The target was a DUF6941 family protein from Amycolatopsis.

Target sequence: MRINVLLGDSAQVDSGGKAHILGLGWTRTGSPTAPMAVVVLLSLEEEEEAGKSHHVVVQLLDHKGGVVDLSASGFRRLEFDATIEPKAGMRVELPAVAPIVIQLGSLPLKTGEAYTWSVAVDGESNPDWSVNFTTNARANDATVNTI

Starting minibinder sequence: EEEEREEMEEALEELERYIKRAEEEDEDEDDEEEEDEIELPLPLHIANPDYSVKVTFRFSVKAKKNREYLESLLSFAKQQFRAFNQ

This is the structural model for those sequences.
């Protein structure tokens, strides 16, 4: 299974099942953070993956790879099972993609730190199934005035 | 397709009940006994119409600690419900 993790300001899934992401591409935010959307794309890569249940875990990691506890913000991790299968009479045609949107508010993260949204599938992790960001240090806010 | 809409409606109603429980602080404040894990199946509408997608979220119904997570799930479920009704 292929995973893509995207980070934007907000995201919604439209009536056609497509994800619309606003503010895609930021890698730096304040602390507390701006509101953010974590978008997970689950893609079938092989026909035998279709119709099977895949266990997905989404977590925020600190720079040491430790799980960040966001329970005070009502979120510790997202854990779900996903099944992607052809409808009756349809054959498996790849790729098949399911977007999952996790919309979050401001997160009380430390300043000047690196963080990773990480996804694991069926107990397997992959460094490519992630997206990184950093939080501003206080001194870095002054650099806006030097341009 | 109609079966998926009914499943979505049930999922939304169930989420709303859990959020209401998480919002309410019962007068006796004894909410620590809610250790049950809940599975919430949610059909997803995706761009490829030849596929069916089902996602089953797992969460604890511990009241206050899960409220914002439950609201995030409800927001996502409402987006899916709107997609199935168009």
């Amino acid at each position: 299974m292929r995973i893509n993790v995207l980070l934007g300001d907000s995201a919604q899934v439209d009536s056609g099942g497509k994800a619309h992401i606003l503010g895609l591409g930021w890698t730096r935010t304040g602390s507390p953070t701006a509101p953010m959307a974590v978008v997970v794309l689950l893609s079938l890569e092989e026909e035998e993956e279709a119709g099977k249940s895949h266990h997905v875990v989404v977590q925020l990691l600190d720079h040491k790879g430790g799980v960040v506890d966001l329970s005070a913000s009502g979120f510790r991790r997202l854990e779900f099972d996903a099944t992607i299968e052809p409808k009756a009479g349809m054959r498996v045609e790849l790729p098949a993609v399911a977007p999952i949107v996790i919309q979050l508010g401001s997160l009380p993260l430390k300043t000047g730190e690196a963080y990773t949204w990480s996804v694991a599938v069926d107990g397997e992790s992959n460094p490519d199934w992630s997206v990184n960001f950093t939080t501003n240090a206080r001194a870095n806010d002054a650099t806006v005035n030097t341009i | 397709e109609e079966e998926e809409r009914e499943e979505m409606e049930e999922a939304l109603e169930e989420l709303e009940r859990y959020i209401k429980r998480a919002e309410e602080e019962d007068e006796d404040e004894d909410d620590e006994e809610e250790e049950d894990e809940i599975e919430l199946p949610l059909p997803l509408h995706i761009a490829n119409p030849d596929y069916s997608v089902k996602v089953t979220f797992r969460f604890s119904v511990k009241a206050k600690k899960n409220r914002e997570y439950l609201e995030s799930l409800l927001s996502f479920a409402k987006q899916q419900f709107r997609a199935f009704n168009q």

All structures and binding outcomes described here were predicted by computation, and none was measured.

Trial 1, F57->M + Y69->L + A83->E, came out behind the starting design in the prediction. Binder F57 had packed against target L78 and F80, whereas methionine kept only F80, and position 69 exchanged target F75 and L78 for G74. Reduced hydrophobic coverage may have been the cost, although the binder also shifted.

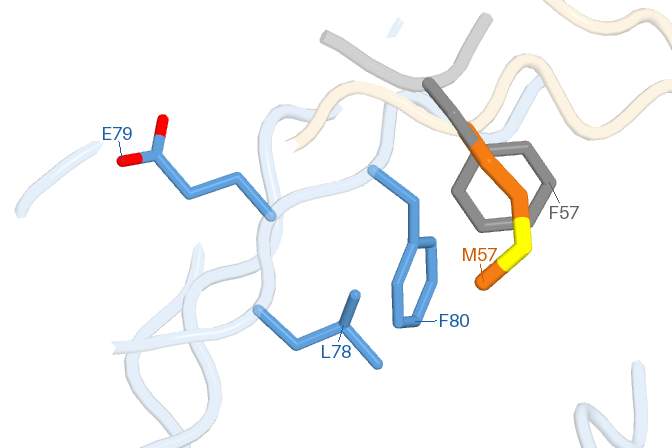
F57->M beside target L78 and F80, with the old side chain gray, the new one orange and target residues blue. Each close-up shows one of several predicted models, with close polar atoms joined by dashes; the text counts only contacts that most of the models share.

Trial 2, K54->Q + T56->K + R58->N, gave a poorer predicted binder than the incumbent, still the starting design. All three positions kept their backbone hydrogen bonds to the target strand carrying E79, D81 and T83. The salt bridge from binder R58 to target D81 disappeared, but the pose also moved, leaving the cause uncertain.

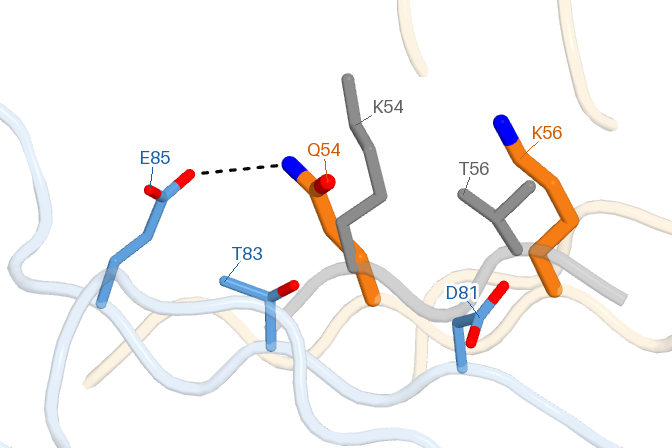
K54->Q + T56->K opposite target D81, T83 and E85.

In trial 3, D50->I + Y51->R + Y69->Q, the modelled interface deteriorated sharply. The binder could no longer be placed reliably. Its Y51 had rested against target I84, E85, P86 and A96, a largely nonpolar patch that probably suited a ring better than a charged arginine.

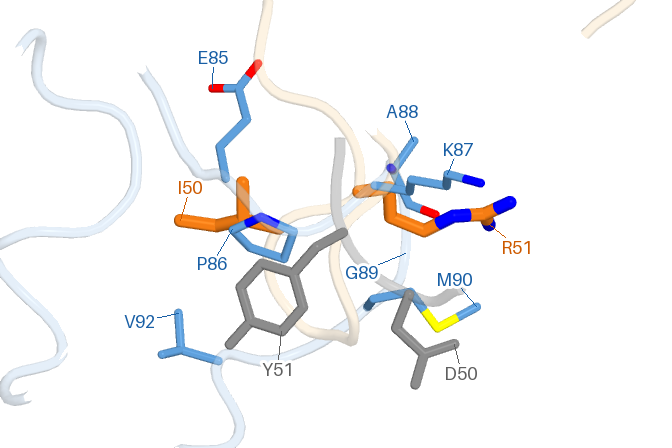
Y51->R + D50->I, overlaid on the earlier pose, near target P86, K87 and M90.

Trial 4, L44->Y + E68->D + F76->V, fell behind in the prediction. Binder Y44 gained packing against target V13, but V76 only grazed target V101, where phenylalanine had covered I100 and V101. Valine may have been too short to reach that surface from the helix.

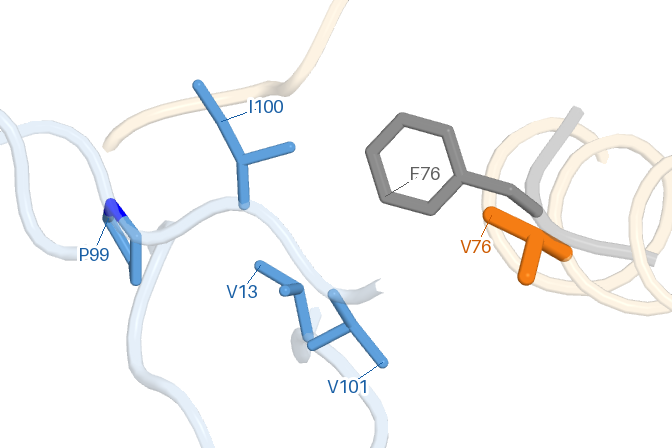
F76->V near target I100 and V101.

Trial 5, D31->E + I46->S + D50->L, left predicted binding about the same, and the incumbent stayed. Binder L50 preserved the backbone hydrogen bond to target K87 and the packing against M90, suggesting that neither needed aspartate. Binder S46 gave up packing against target A98.

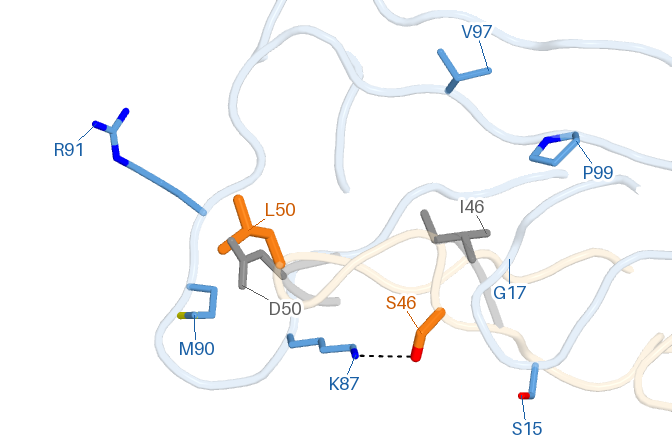
D50->L + I46->S among target G17, K87 and M90.

Trial 6, S52->R + E68->Q + L73->D, finished roughly level in the prediction and was not retained. Binder R52 kept its backbone pairing with target E85 and reached K87, while binder D73 formed a salt bridge with target R76. Contacts lost at binder H45 and I46 may have offset these gains.

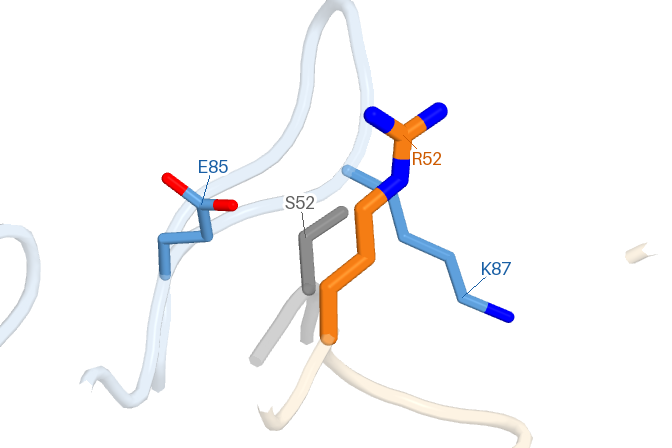
S52->R beside target E85 and K87.

Trial 7, L44->M + I46->Q + E68->M, made little difference to predicted binding, so the incumbent remained. Binder L44 and E68 had been marginal to the interface, and neither methionine engaged it firmly. Binder I46 again appeared replaceable despite its contact with target A98.

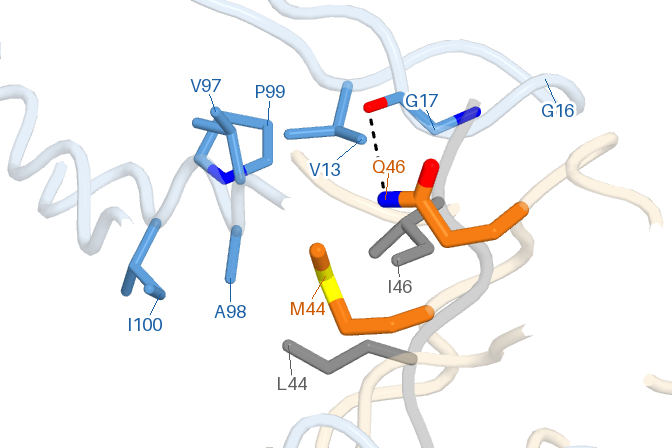
I46->Q + L44->M near target V13, G17, A98 and P99.

Trial 8, D50->Q + K54->M + F76->L, produced a poorer predicted binder. Binder M54 still paired with target T83, but position 50 lost its backbone bond to target K87, and binder L76 merely brushed target V101 to Q103. Either loosening could have contributed.

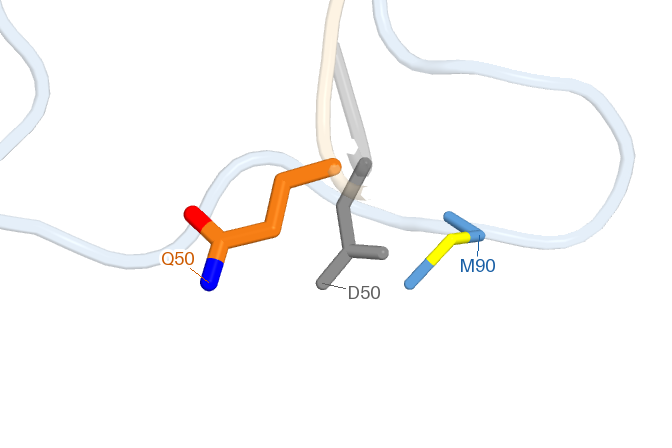
D50->Q beside target M90.

Trial 9, A47->Y + V55->E + R82->V, came out far behind in the prediction. No dependable binding geometry emerged. Binder A47 and R82 had been peripheral, whereas V55 had packed against target F80, so the cost of burying a carboxylate beside that ring was a plausible explanation.

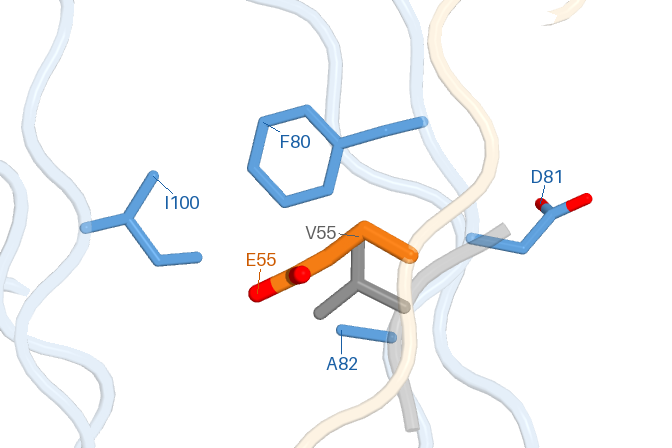
V55->E near target F80, A82 and I100.

With R58->T + K65->R + F76->M, trial 10 roughly matched the incumbent in the prediction and was set aside. Position 58 lost its salt bridge to target D81 and binder M76 made only light contact, while binder E37 gained a salt bridge to target R76. Neither R58 nor F76 therefore seemed indispensable in this binder.

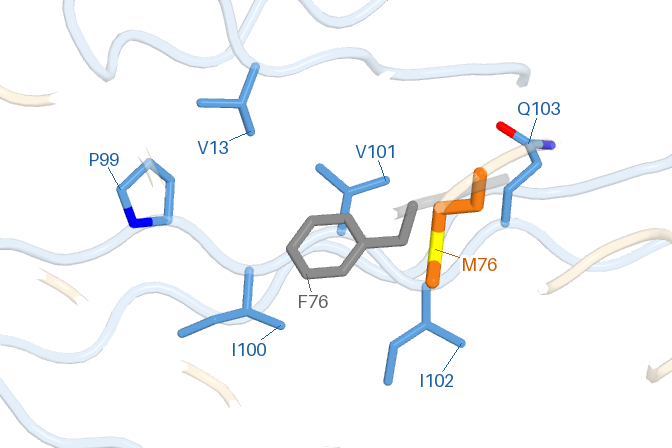
F76->M near target I100, V101, I102 and Q103.

Trial 11, S52->P + Y69->M + F76->V, yielded a much poorer predicted binder. Its position on the target was unresolved. Binder S52 had paired with the backbone of target E85, and proline, lacking an amide hydrogen, may have disrupted that strand, although two aromatic side chains were removed as well.

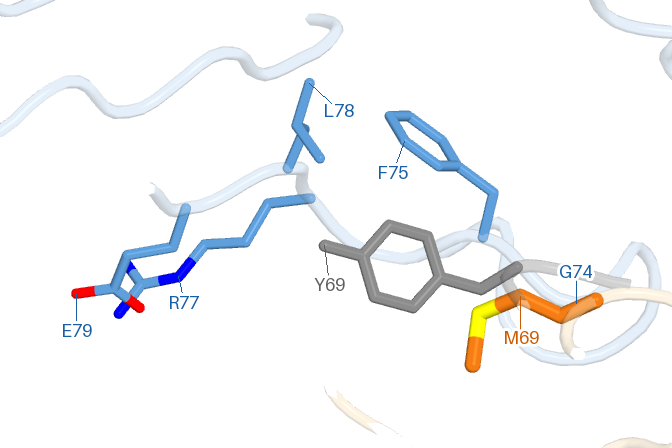
Y69->M, overlaid on the earlier pose, near target G74, F75 and L78.

In trial 12, T56->V + Y69->Q + F84->Y, the modelled interface improved greatly, and this variant became the incumbent. Binder F84 had made no stable contact, but tyrosine packed against target V13 and V101 and hydrogen-bonded to the V101 backbone, a pairing of roles suited to a ring bearing a hydroxyl. Binder Q69 traded packing against target F75 and L78 for a hydrogen bond to the G74 backbone. Binder V56, a good strand former, stayed paired with target D81. In the shifted pose, binder F59 met target F75 and binder V55 reached target I100. No single mutation could be credited, and Y69->Q had also been part of the heavy loss in trial 3.

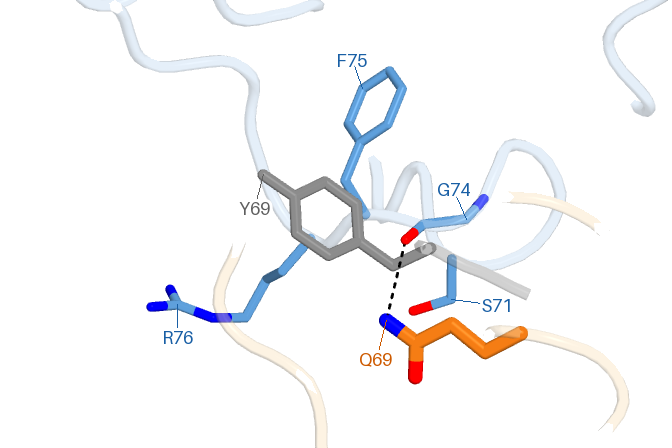
Y69->Q near target S71, G74 and F75, with the old binder overlaid on the new pose.

Trial 13, S52->H + F57->K + Q80->T, ended far behind the new incumbent in the prediction. The complex had no reliable arrangement. Binder F57 had lain against target L78, F80 and I100, probably a poor environment for lysine, and binder Q80 had hydrogen-bonded to the backbone of target Q103.

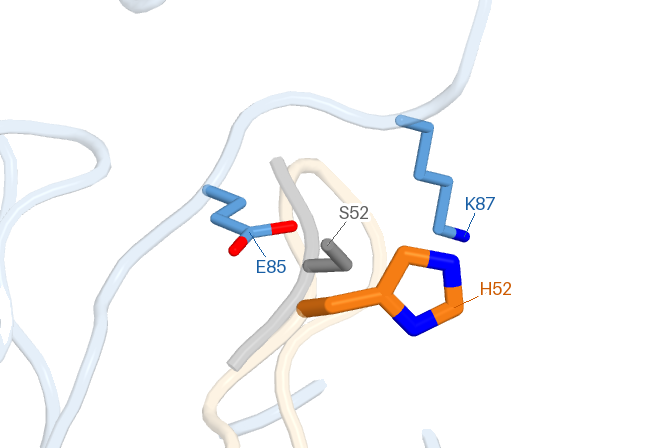
S52->H beside target E85 and K87.

The modelled interface deteriorated in trial 14, L42->I + V55->M + Q86->M. Binder M55 retained target A82 and I100 but lost F80, suggesting that compact, branched valine fitted better. Faint contacts at binder positions 42 and 86 also disappeared.

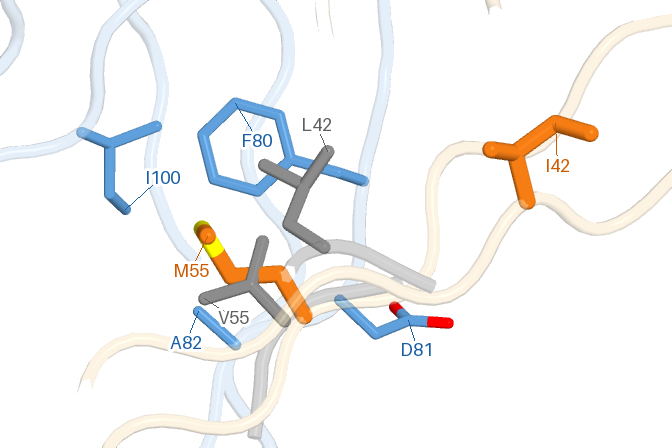
V55->M + L42->I near target F80, A82 and I100.

Trial 15, D50->E + R58->N + Q80->T, was a poorer predicted binder. Each mutation gave up a polar interaction: position 50 lost its backbone bond to target K87, position 58 exchanged its salt bridge with target D81 for a hydrogen bond, and the shorter binder T80 no longer bonded to target Q103. Their contributions could not be separated.

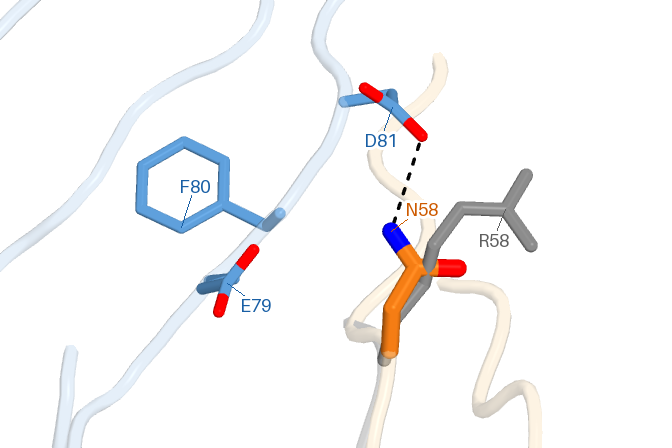
R58->N opposite target E79 and D81.

With Q69->H + L73->W + A83->E in trial 16, the modelled interface deteriorated severely. The new side chains packed against target S73, I102 and D14, respectively, but hydrogen bonds to the backbones of target G74 and V13 vanished, and binder F57 left target L78. The added bulk may have displaced the helix.

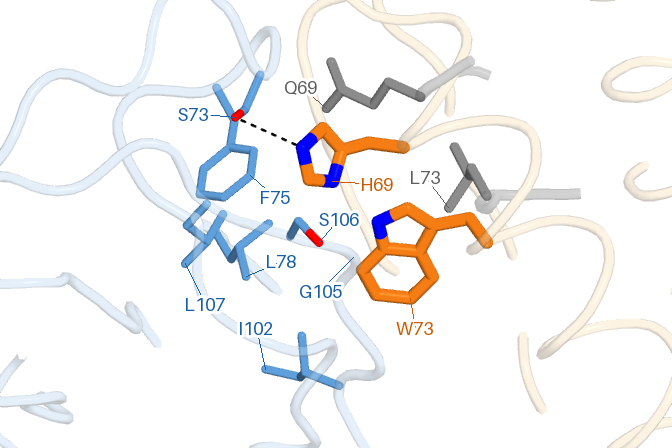
Q69->H + L73->W near target S73, F75 and I102, with the old binder overlaid on the new pose.

Trial 17, E23->I + A63->L + S72->A, came out ahead in the prediction and became the incumbent. Binder positions 23 and 63 had no persistent target contact before or after, and alanine removed the hydrogen bond from binder S72 to the backbone of target A72. Binder I46, Y51 and Q80 gained packing against target P99, V92 and I102, respectively. Contacts at the mutated sites did not explain the gain, although alanine may have stabilized the helix.

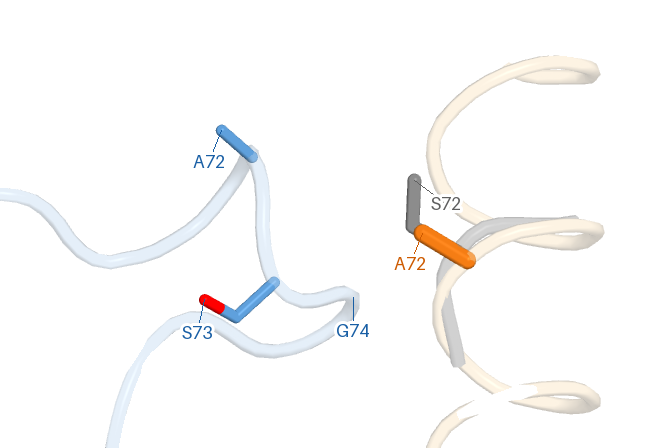
Binder S72->A beside target A72, S73 and G74.

Trial 18, V55->A + R58->K + N85->L, came out behind in the prediction. Binder K58 preserved the salt bridge to target D81, and binder L85 added packing against target V13 and D14. Binder A55, however, lost target F80 and scarcely reached I100, making underpacking there a likely cause.

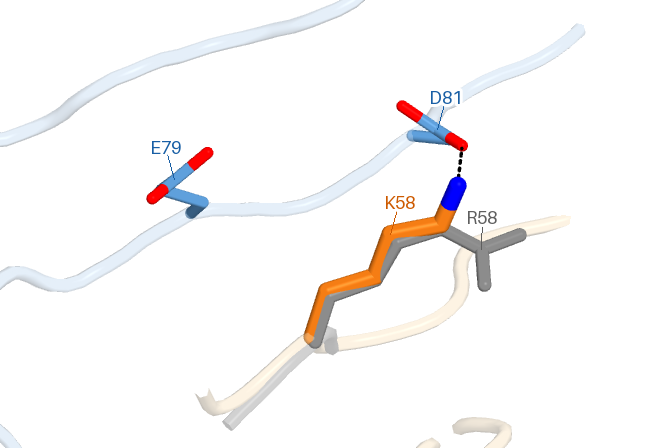
R58->K opposite target E79 and D81.

The best design overall was that of trial 17, a far better predicted binder than the start, with a confidently modelled interface. It carried E23->I + T56->V + A63->L + Y69->Q + S72->A + F84->Y.

Final sequence: EEEEREEMEEALEELERYIKRAIEEDEDEDDEEEEDEIELPLPLHIANPDYSVKVVFRFSVKLKKNREQLEALLSFAKQQFRAYNQ

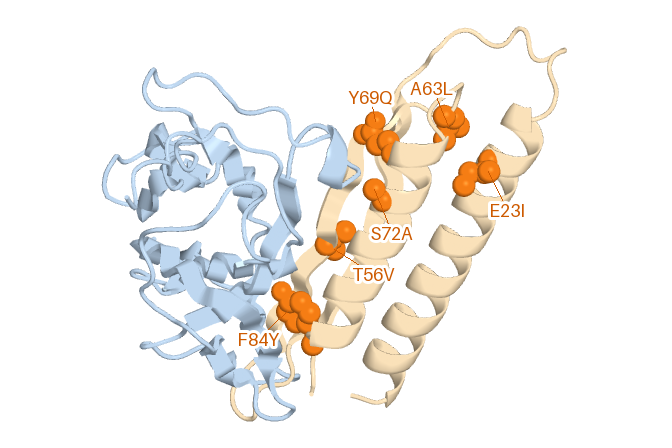
The final complex, with the target pale blue, the binder pale orange and side chains that differ from the start as orange spheres.

The predictions favored a binder strand whose backbone at positions 52, 54, 56 and 58 paired with target E85, T83, D81 and E79. Alongside these bonds, they favored hydrophobic side chains of matching size: Y51 against target I84, V92 and A96, V55 against target F80 and I100, and F57 against target L78, F80 and I102. Binder R58 added a salt bridge to target D81, though one variant held level without it.

On the binder's second helix and tail, the favored design placed F76 against target F75, L78, I102 and L104, a small alanine at 72, and glutamines at 69 and 80 beside target G74 and Q103. Binder Y84 both packed and hydrogen-bonded at target V101, while the neighboring backbone bound target V13.

Because mutations were always tested together, the features to avoid remained inferences. The predictions disfavored variants with charge at binder positions 51, 55 or 57, a smaller or longer side chain at 55, proline in the pairing strand, valine or leucine at 76, threonine at 80, or added bulk from tryptophan at 73 or glutamate at 83.